The target is a bacterial 4'-phosphopantetheinyl transferase superfamily protein.

Target sequence: MSYARPMQPALEASPSLWRPLHETDGATVFHVDLMPDAPRETEALGWLDAAERSRRDRFLYPRPRREFTLCRAALRSLLCRELGCCNAELSFETAKFGKPFARVGGVPVPAAVNVSHTCPHCLIELAPRGRIGVDVEERSTKRSLNDYIRLLFAPEERAELEKSRGRGRIELFYRLWTLKEAAIKAAGAGLSIDPAGFEIPPGLVRGERTGVFSFPDTPEVRWRLENIGNARFAAAIARESVESADRPVRRKT

Starting minibinder sequence: MFSKELYKLADKFAELVKDGNVEKMKEAFREFLKNGNPFIEDEEEADELYEKIVERAKKLAKR

The predicted pose of the binder on its target:
């Protein structure tokens, strides 16, 4: 094997590109710290291939340049570990506005990835296969949420937001939006899905952590949604329920 | 802040499309890019995103 394992300095307390955040059935989520840090940024740059370094250099502003570099390096490191491949074997298709997908030795892999970031946080979701989505948001108190509520939420969801006040409204807004965005990203539809045209399952609106969801236009496709937010950020994941992955019904042990 | 900002920009474009305010749409899009979208790498990608936003804005304007 020509790939040398990165000399991970965890035992020597060196900077880390990512940390585990959450594990659920069928998916794992990792956190990437996007704060400026010269040692991590130097390590991250070493992970990027020539095309990615060229892409990095074309970003017009320093912050998105750093965020791209740190997110992509973390994604490469994670995929090398999860796939057991060398970094040199790993490549990504250039995505327009959508999700990257990976190739190993030029061959597409079934492993699914999705990335979301809101400085200083990046979340990377990984799954062995299937469609997935992740969203992370900082709960801002400096924005008028009213500008977004009509654009993003169906009537029943708007009614719940109108009943909420203060911090509770802010928490509910970002909880619902991250759930919606995770689902939209998992479906891979970009701006073609109207977020105000569907509803988050009522249990998730009331604060349950998980729920099953289908878009109105494709009721046969089921998604598992999960609120993975914490005190520092709102966040959610979505993954496609693969019916063949479900256990046979009506079996008794 | 990528995706919810795109929906807000499309809504603003819906008003501007009705009035034919191409210059204001381009100005608003340039400010959006300036605020740091980390996955827009060049003019071609930016032009494609702009057209997608205009497409959604035209649908919104028909409502």
């Amino acid at each position: 094997m020509s790939y040398a394992r990165p000399m991970q300095p965890a035992l020597e307390a060196s900077p880390s590109l990512w940390r585990p955040l959450h594990e659920t059935d069928g998916a794992t989520v990792f956190h990437v710290d996007l704060m400026p840090d010269a040692p991590r940024e130097t390590e991250a740059l070493g992970w990027l291939d020539a095309a990615e370094r060229s892409r990095r250099d074309r970003f017009l502003y320093p912050r998105p340049r750093r965020e791209f570099t740190l997110c992509r390096a973390a994604l490469r490191s994670l995929l090398c570990r999860e796939l057991g491949c060398c970094n040199a074997e790993l490549s990504f298709e250039t995505a327009k506005f959508g999700k990257p997908f990976a190739r190993v030795g030029g061959v597409p892999v079934p492993a699914a990835v999705n990335v979301s970031h809101t400085c200083p946080h990046c979340l990377i979701e990984l799954a062995p296969r299937g469609r997935i989505g992740v969203d992370v948001e900082e709960r801002s108190t400096k924005r008028s949420l009213n500008d977004y509520i009509r654009l993003l939420f169906a009537p029943e969801e708007r009614a719940e937001l109108e009943k909420s006040r203060g911090r509770g409204r802010i928490e509910l807004f970002y909880r619902l939006w991250t759930l919606k965005e995770a689902a939209i990203k998992a479906a891979g539809a970009g701006l073609s899905i109207d977020p105000a045209g569907f509803e988050i399952p009522p249990g998730l609106v009331r604060g349950e952590r998980t729920g099953v969801f289908s878009f109105p236009d494709t009721p046969e496709v089921r998604w598992r949604l999960e609120n993975i937010g914490n005190a520092r950020f709102a966040a959610a994941i979505a993954r496609e329920s693969v019916e063949s992955a479900d256990r046979p019904v009506r079996r008794k042990t | 802040m990528f995706s919810k900002e795109l929906y807000k920009l499309a809504d603003k474009f819906a008003e501007l499309v009705k009035d034919g305010n191409v210059e204001k749409m381009k100005e608003a899009f340039r400010e959006f890019l300036k605020n740091g979208n980390p996955f827009i790498e060049d003019e071609e990608e930016a032009d494609e995103l702009y057209e997608k936003i205009v497409e959604r804005a035209k649908k919104l304007a028909k409502r």

All structures and binding changes here are computational predictions, not measurements.

## Variant 1

Is the Y7E + K34L variant predicted to bind more tightly or more loosely than the starting design?

Prediction: More loosely. Binder Y7, in helix 1, originally lies against target L152, W177, L191 and P195, while K34, in helix 2, meets target Y61. The variant cannot be docked reliably. A charged glutamate probably suits that hydrophobic pocket poorly, though K34L may contribute. Neither substitution is kept.

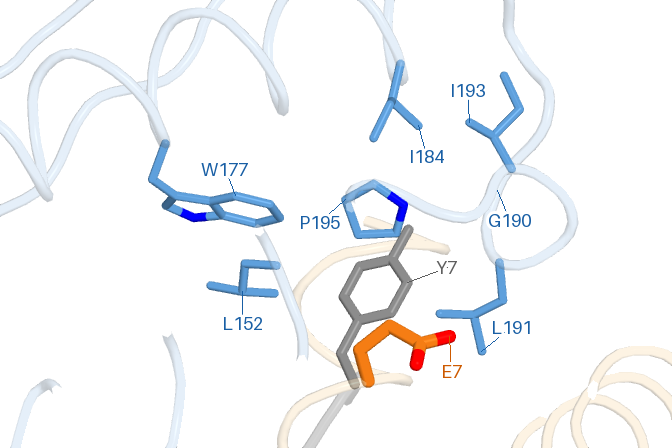
Y7E overlaid on the earlier pose near target L152, W177, L191 and P195, with the old side chain gray, the new one orange and target residues blue. Throughout, dashed lines are the polar contacts of just the one model drawn; the text follows the consensus of the predictions, so the two can differ.

## Variant 2

What consequence does G36K + E41M have for modelled binding?

Prediction: Essentially none. Binder loop residue 41 trades a salt bridge with target R55 for nonpolar contact with target F59, perhaps an even exchange. In the same loop, G36 only grazes target P64, and lysine finds no lasting partner. The starting design stays.

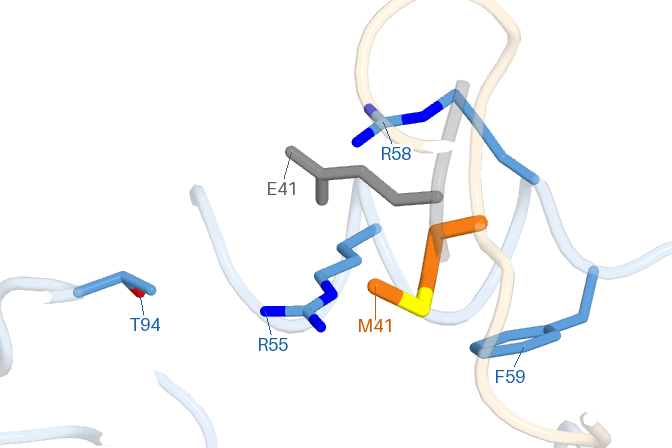
E41M beside target R55, R58 and F59.

## Variant 3

How is binding expected to respond to K4M + K8M + E41T?

Prediction: It improves. In binder helix 1, K4 forms a salt bridge with target E137 but sits among aromatic rings, near the like-charged target R143. M4 fits against R143, Y148, L152, F173, Y174 and W177 of the target. M8 replaces a salt bridge to target D147 with close contact along D147, Y148 and L151. Loop residue T41 loses its predecessor's salt bridge but touches target R55 and F59.

Flexible, uncharged methionines plausibly suit this largely nonpolar surface better, although no substitution is tested alone. All three carry forward.

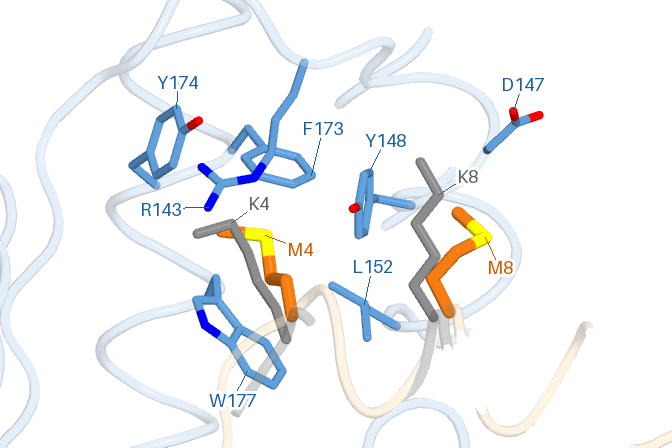
K4M and K8M among target R143, D147, Y148, L152 and W177.

## Variant 4

In computed binding, is F2N + K52A an improvement or a regression over the best design so far?

Prediction: An improvement. Near the binder's N-terminus, F2 touches target F97, G190 and L191 and makes a backbone hydrogen bond to target E181; N2 holds no stable contact. Binder S3 gains a hydrogen bond to E181, and A52, in helix 3, meets target F97 as the lysine did. These contacts do not clearly explain the gain. Both substitutions are kept.

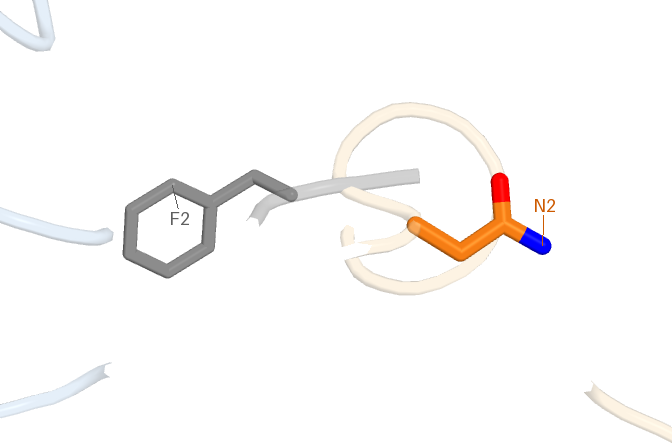
F2N with the old binder overlaid on the new pose, and no target residue near enough to draw.

## Variant 5

Is L6D + F39W predicted to make the binder stick better?

Prediction: Yes, it improves binding. Binder loop residue F39 rests among target F59, E67, F68 and H117. Tryptophan keeps these neighbours, reaches target C71 and hydrogen-bonds to E67, while its backbone bonds to target R55. Its larger ring and NH donor probably suit this partly polar pocket. D6, in helix 1, touches target L191 as leucine did. The pair carries forward, with the credit unresolved.

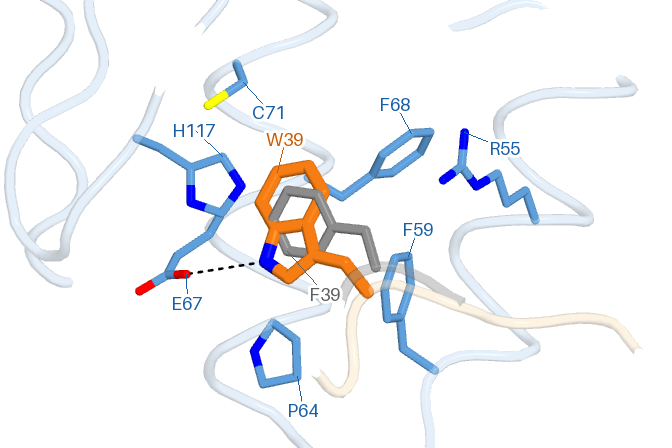
F39W among target F59, E67, F68, C71 and H117.

## Variant 6

Is Y7W + P38G expected to be affinity-enhancing, affinity-reducing or neutral?

Prediction: Strongly affinity-reducing. The binder changes position. Its W7 touches target L151, L191, D194 and P195, missing the tyrosine's partners L152 and W177. Loop residue G38 loses proline's contact with target P64, and binder M4 leaves target R143 and Y148. The displacement of helix 1 may explain the loss, but neither substitution can be singled out. The pair is dropped.

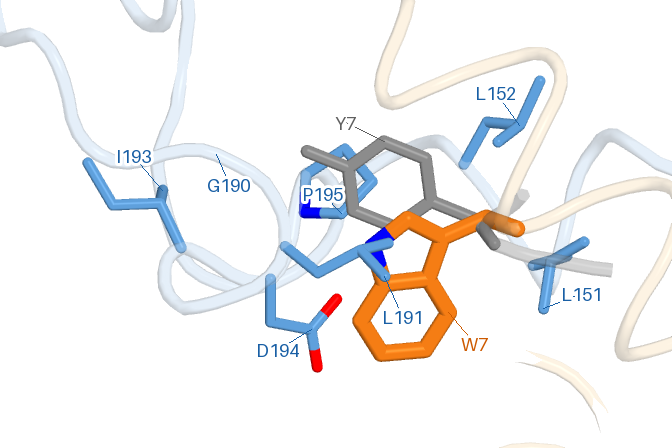
Y7W near target L151, L191, D194 and P195.

## Variant 7

Relative to the best design so far, is N2F + D6W a tighter or a looser binder in the model?

Prediction: Looser. Binder N2, now against target G190 and L191, becomes a phenylalanine with no persistent partner. W6 merely retains aspartate's contact with L191, and binder I53 loses its own. The added bulk seems to bring little around L191, and neither substitution is kept.

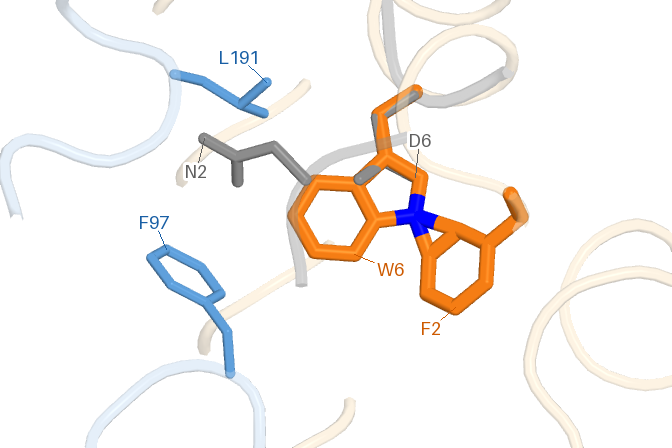
N2F and D6W near target F97 and L191, with the old binder overlaid on the new pose.

## Variant 8

What does E5D + K59L do to predicted binding?

Prediction: Binding is about unchanged. In binder helix 1, the shorter aspartate preserves glutamate's salt bridge to target R143 and hydrogen bond to target Y148, so either acid appears adequate. In helix 3, K59 only brushes target S192, and leucine makes no regular contact. The pair is set aside.

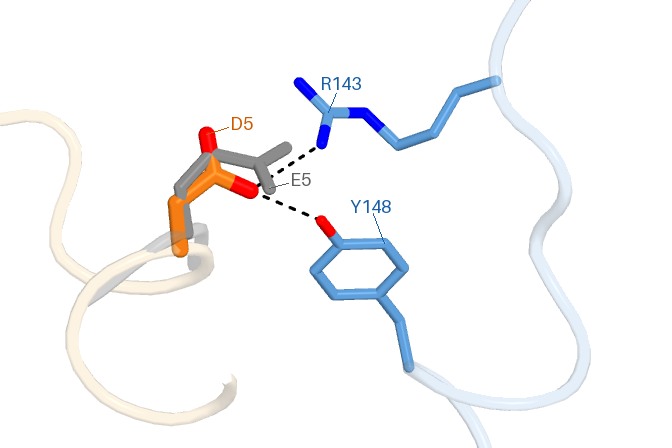
E5D beside target R143 and Y148.

## Variant 9

What is the expected binding outcome of N2A + Y7W + D11N?

Prediction: Impaired binding. Binder A2 keeps target L191 but loses G190, and N11, in helix 1, meets target L151 as aspartate did. W7 retains the tyrosine's neighbours and adds target I193 and D194. Binder R56 exchanges its salt bridge with D194 for a hydrogen bond to the backbone of target S192. The contacts offer no clear cause for the decline, and the variant is dropped.

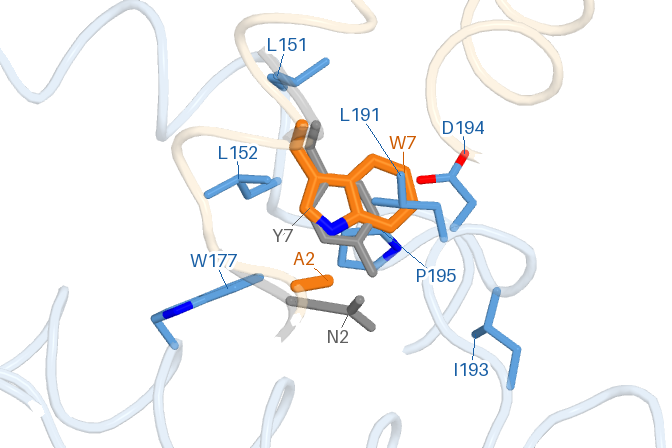
Y7W and N2A near target L152, W177, L191, I193 and P195.

## Variant 10

Is D42S + R63V an improvement or a regression in modelled binding?

Prediction: Neither; it performs on par. Binder loop residue D42 only skims target R58, and the C-terminal R63 forms a salt bridge with target D194. Neither replacement engages the target consistently, suggesting that these peripheral contacts matter little. The best design so far stands.

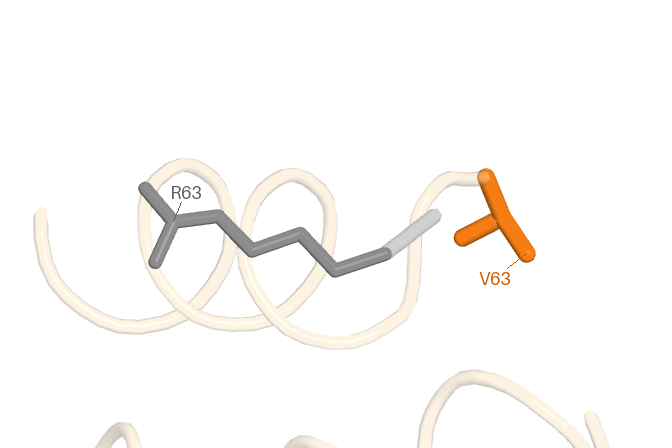
R63V with the old binder overlaid on the new pose, and no target residue near enough to draw.

## Variant 11

Does N2L + M8H + W39D + K59T help the binder stick, as computed?

Prediction: No, it makes binding worse. Binder D39 keeps the backbone bond to target R55 but loses all of tryptophan's side-chain contacts. H8 retains only target Y148, L2 only target L191, and T59 has no firm partner. Binder D6, Y7 and I53 all lose touch with L191. Emptying the pocket and placing an acid near target E67 is a likely cost, though not isolated. None of these is kept.

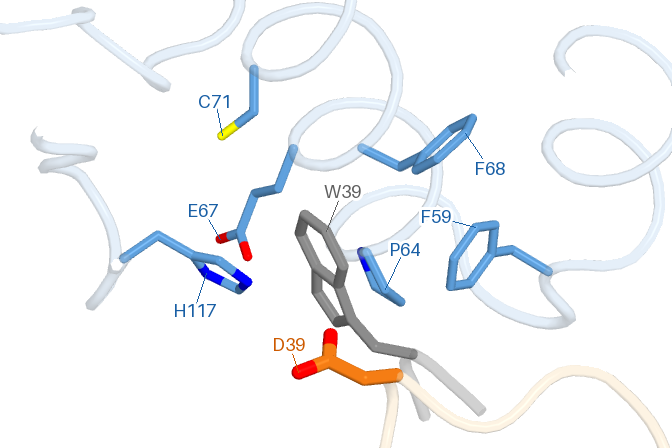
W39D near target F59, E67, F68, C71 and H117.

## Variant 12

Should Y7W + L60Y be classed as enhancing, reducing or neutral for predicted affinity?

Prediction: Affinity-enhancing. Binder W7 keeps the tyrosine's neighbours, reaches target I184 and hydrogen-bonds to the backbone of target I193. In helix 3, Y60 meets target L151, where leucine had no lasting contact. Binder R56 and R63 lose their salt bridges to target D194, while R56 bonds to the target S192 backbone.

Tryptophan lacks the I193 bond in variants 6 and 9, so its value may depend on its seating and the accompanying substitutions. Both changes carry forward.

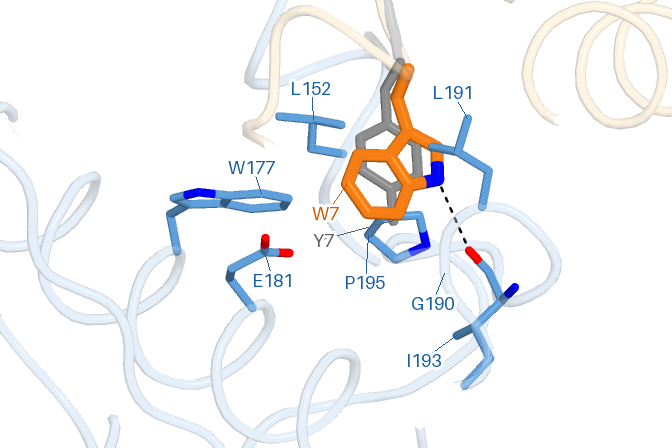
Y7W among target L152, W177, L191, I193 and P195.

## Variant 13

Is N2A + E5D + D11N + P38G computed to bind more tightly or more loosely than the best design so far?

Prediction: More tightly. Binder A2 meets target L191, whereas N2 by now only grazes target E181. D5 preserves the links to target R143 and Y148, and N11 stays against target L151. G38 lightly touches target F59 and P64, where proline has lost contact. Neighbouring binder W39 gains P64 and recovers its hydrogen bond to target E67, perhaps helped by a more flexible loop.

Each substitution appears earlier in a variant that brings no gain, so context seems to matter. All four are kept.

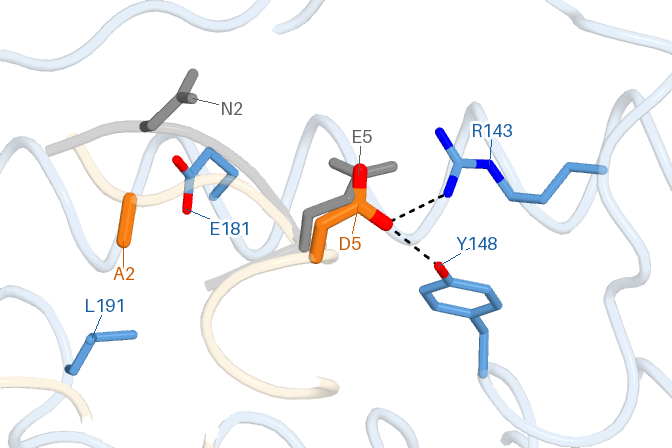
E5D and N2A near target R143, Y148, E181 and L191.

## Variant 14

How does D5I + Y60R affect expected binding?

Prediction: Binding becomes much weaker. Binder I5 cannot make aspartate's polar bonds to target R143 and Y148 and touches target W177 instead. R60 gives up target L151 for a salt bridge with target D194. The binder moves, its M4 leaving target R143, Y148 and F173 for K180 and E181. The acid probably helps position helix 1, though losing Y60 may also matter. Both substitutions are dropped.

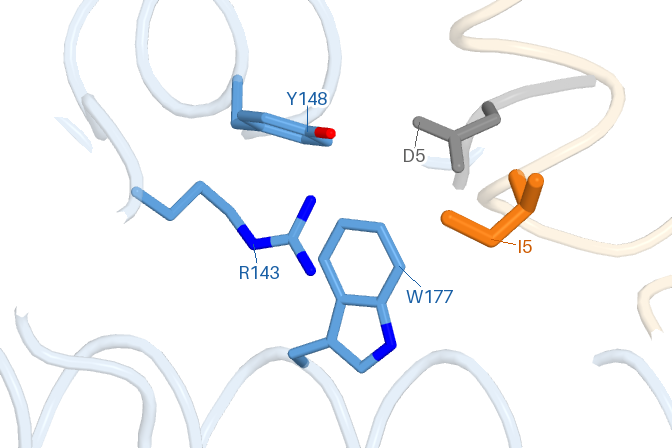
D5I near target R143, Y148 and W177.

## Variant 15

How does modelled binding fare with A2T + E45S + E48T?

Prediction: It is about unchanged. Binder T2 leaves target L191 and just brushes target R143. In helix 3, S45 loses glutamate's salt bridge with target R55, and T48 loses contact with target K96 and a hydrogen bond to the target F97 backbone. These interactions appear dispensable, perhaps because water competes for them. The variant is not adopted.

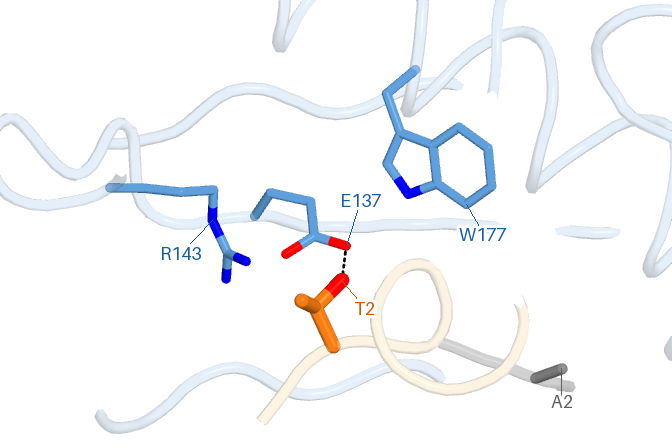
A2T near target E137, R143 and W177, with the old binder overlaid on the new pose.

## The resulting design

Variant 13 is the best overall, with a confidently modelled interface and far better predicted binding than the start.

Final sequence: MASMDDWMLANKFAELVKDGNVEKMKEAFREFLKNGNGWITDEEEADELYEAIVERAKKYAKR

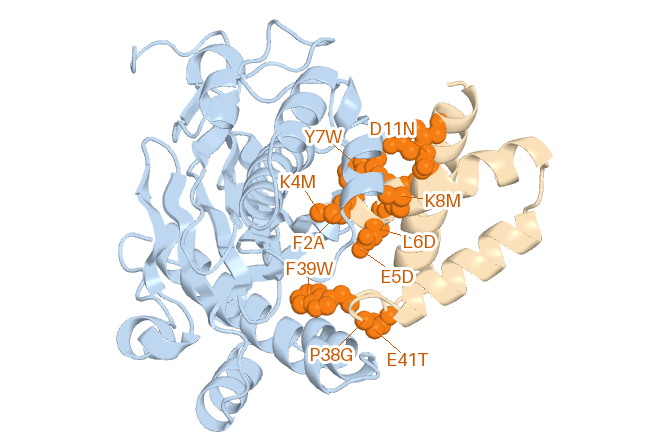
The final complex, with the target pale blue, the binder pale orange and side chains that differ from the start as orange spheres.

## What this target wants

The predictions favor a largely nonpolar face on binder helix 1. Methionines at 4 and 8 cover the surface around target Y148, L151, L152 and W177. Position 7 suits an aromatic ring between target W177, L191 and P195, with tryptophan favored when it bonds to the I193 backbone and comes with binder Y60 against target L151. An acid at binder position 5 pairs with target R143 and Y148.

In the binder's loop, the predictions favor tryptophan at 39, in the pocket of target F59, E67, F68 and H117. Small residues at binder positions 2, 38 and 52 accompany gains, while the salt bridges from 41, 45 and 63 seem optional.

Substitutions to avoid include acids at binder positions 7 and 39, removal of the acid at 5, and bulky rings at 2 and 6, although each is seen only in combination with other changes.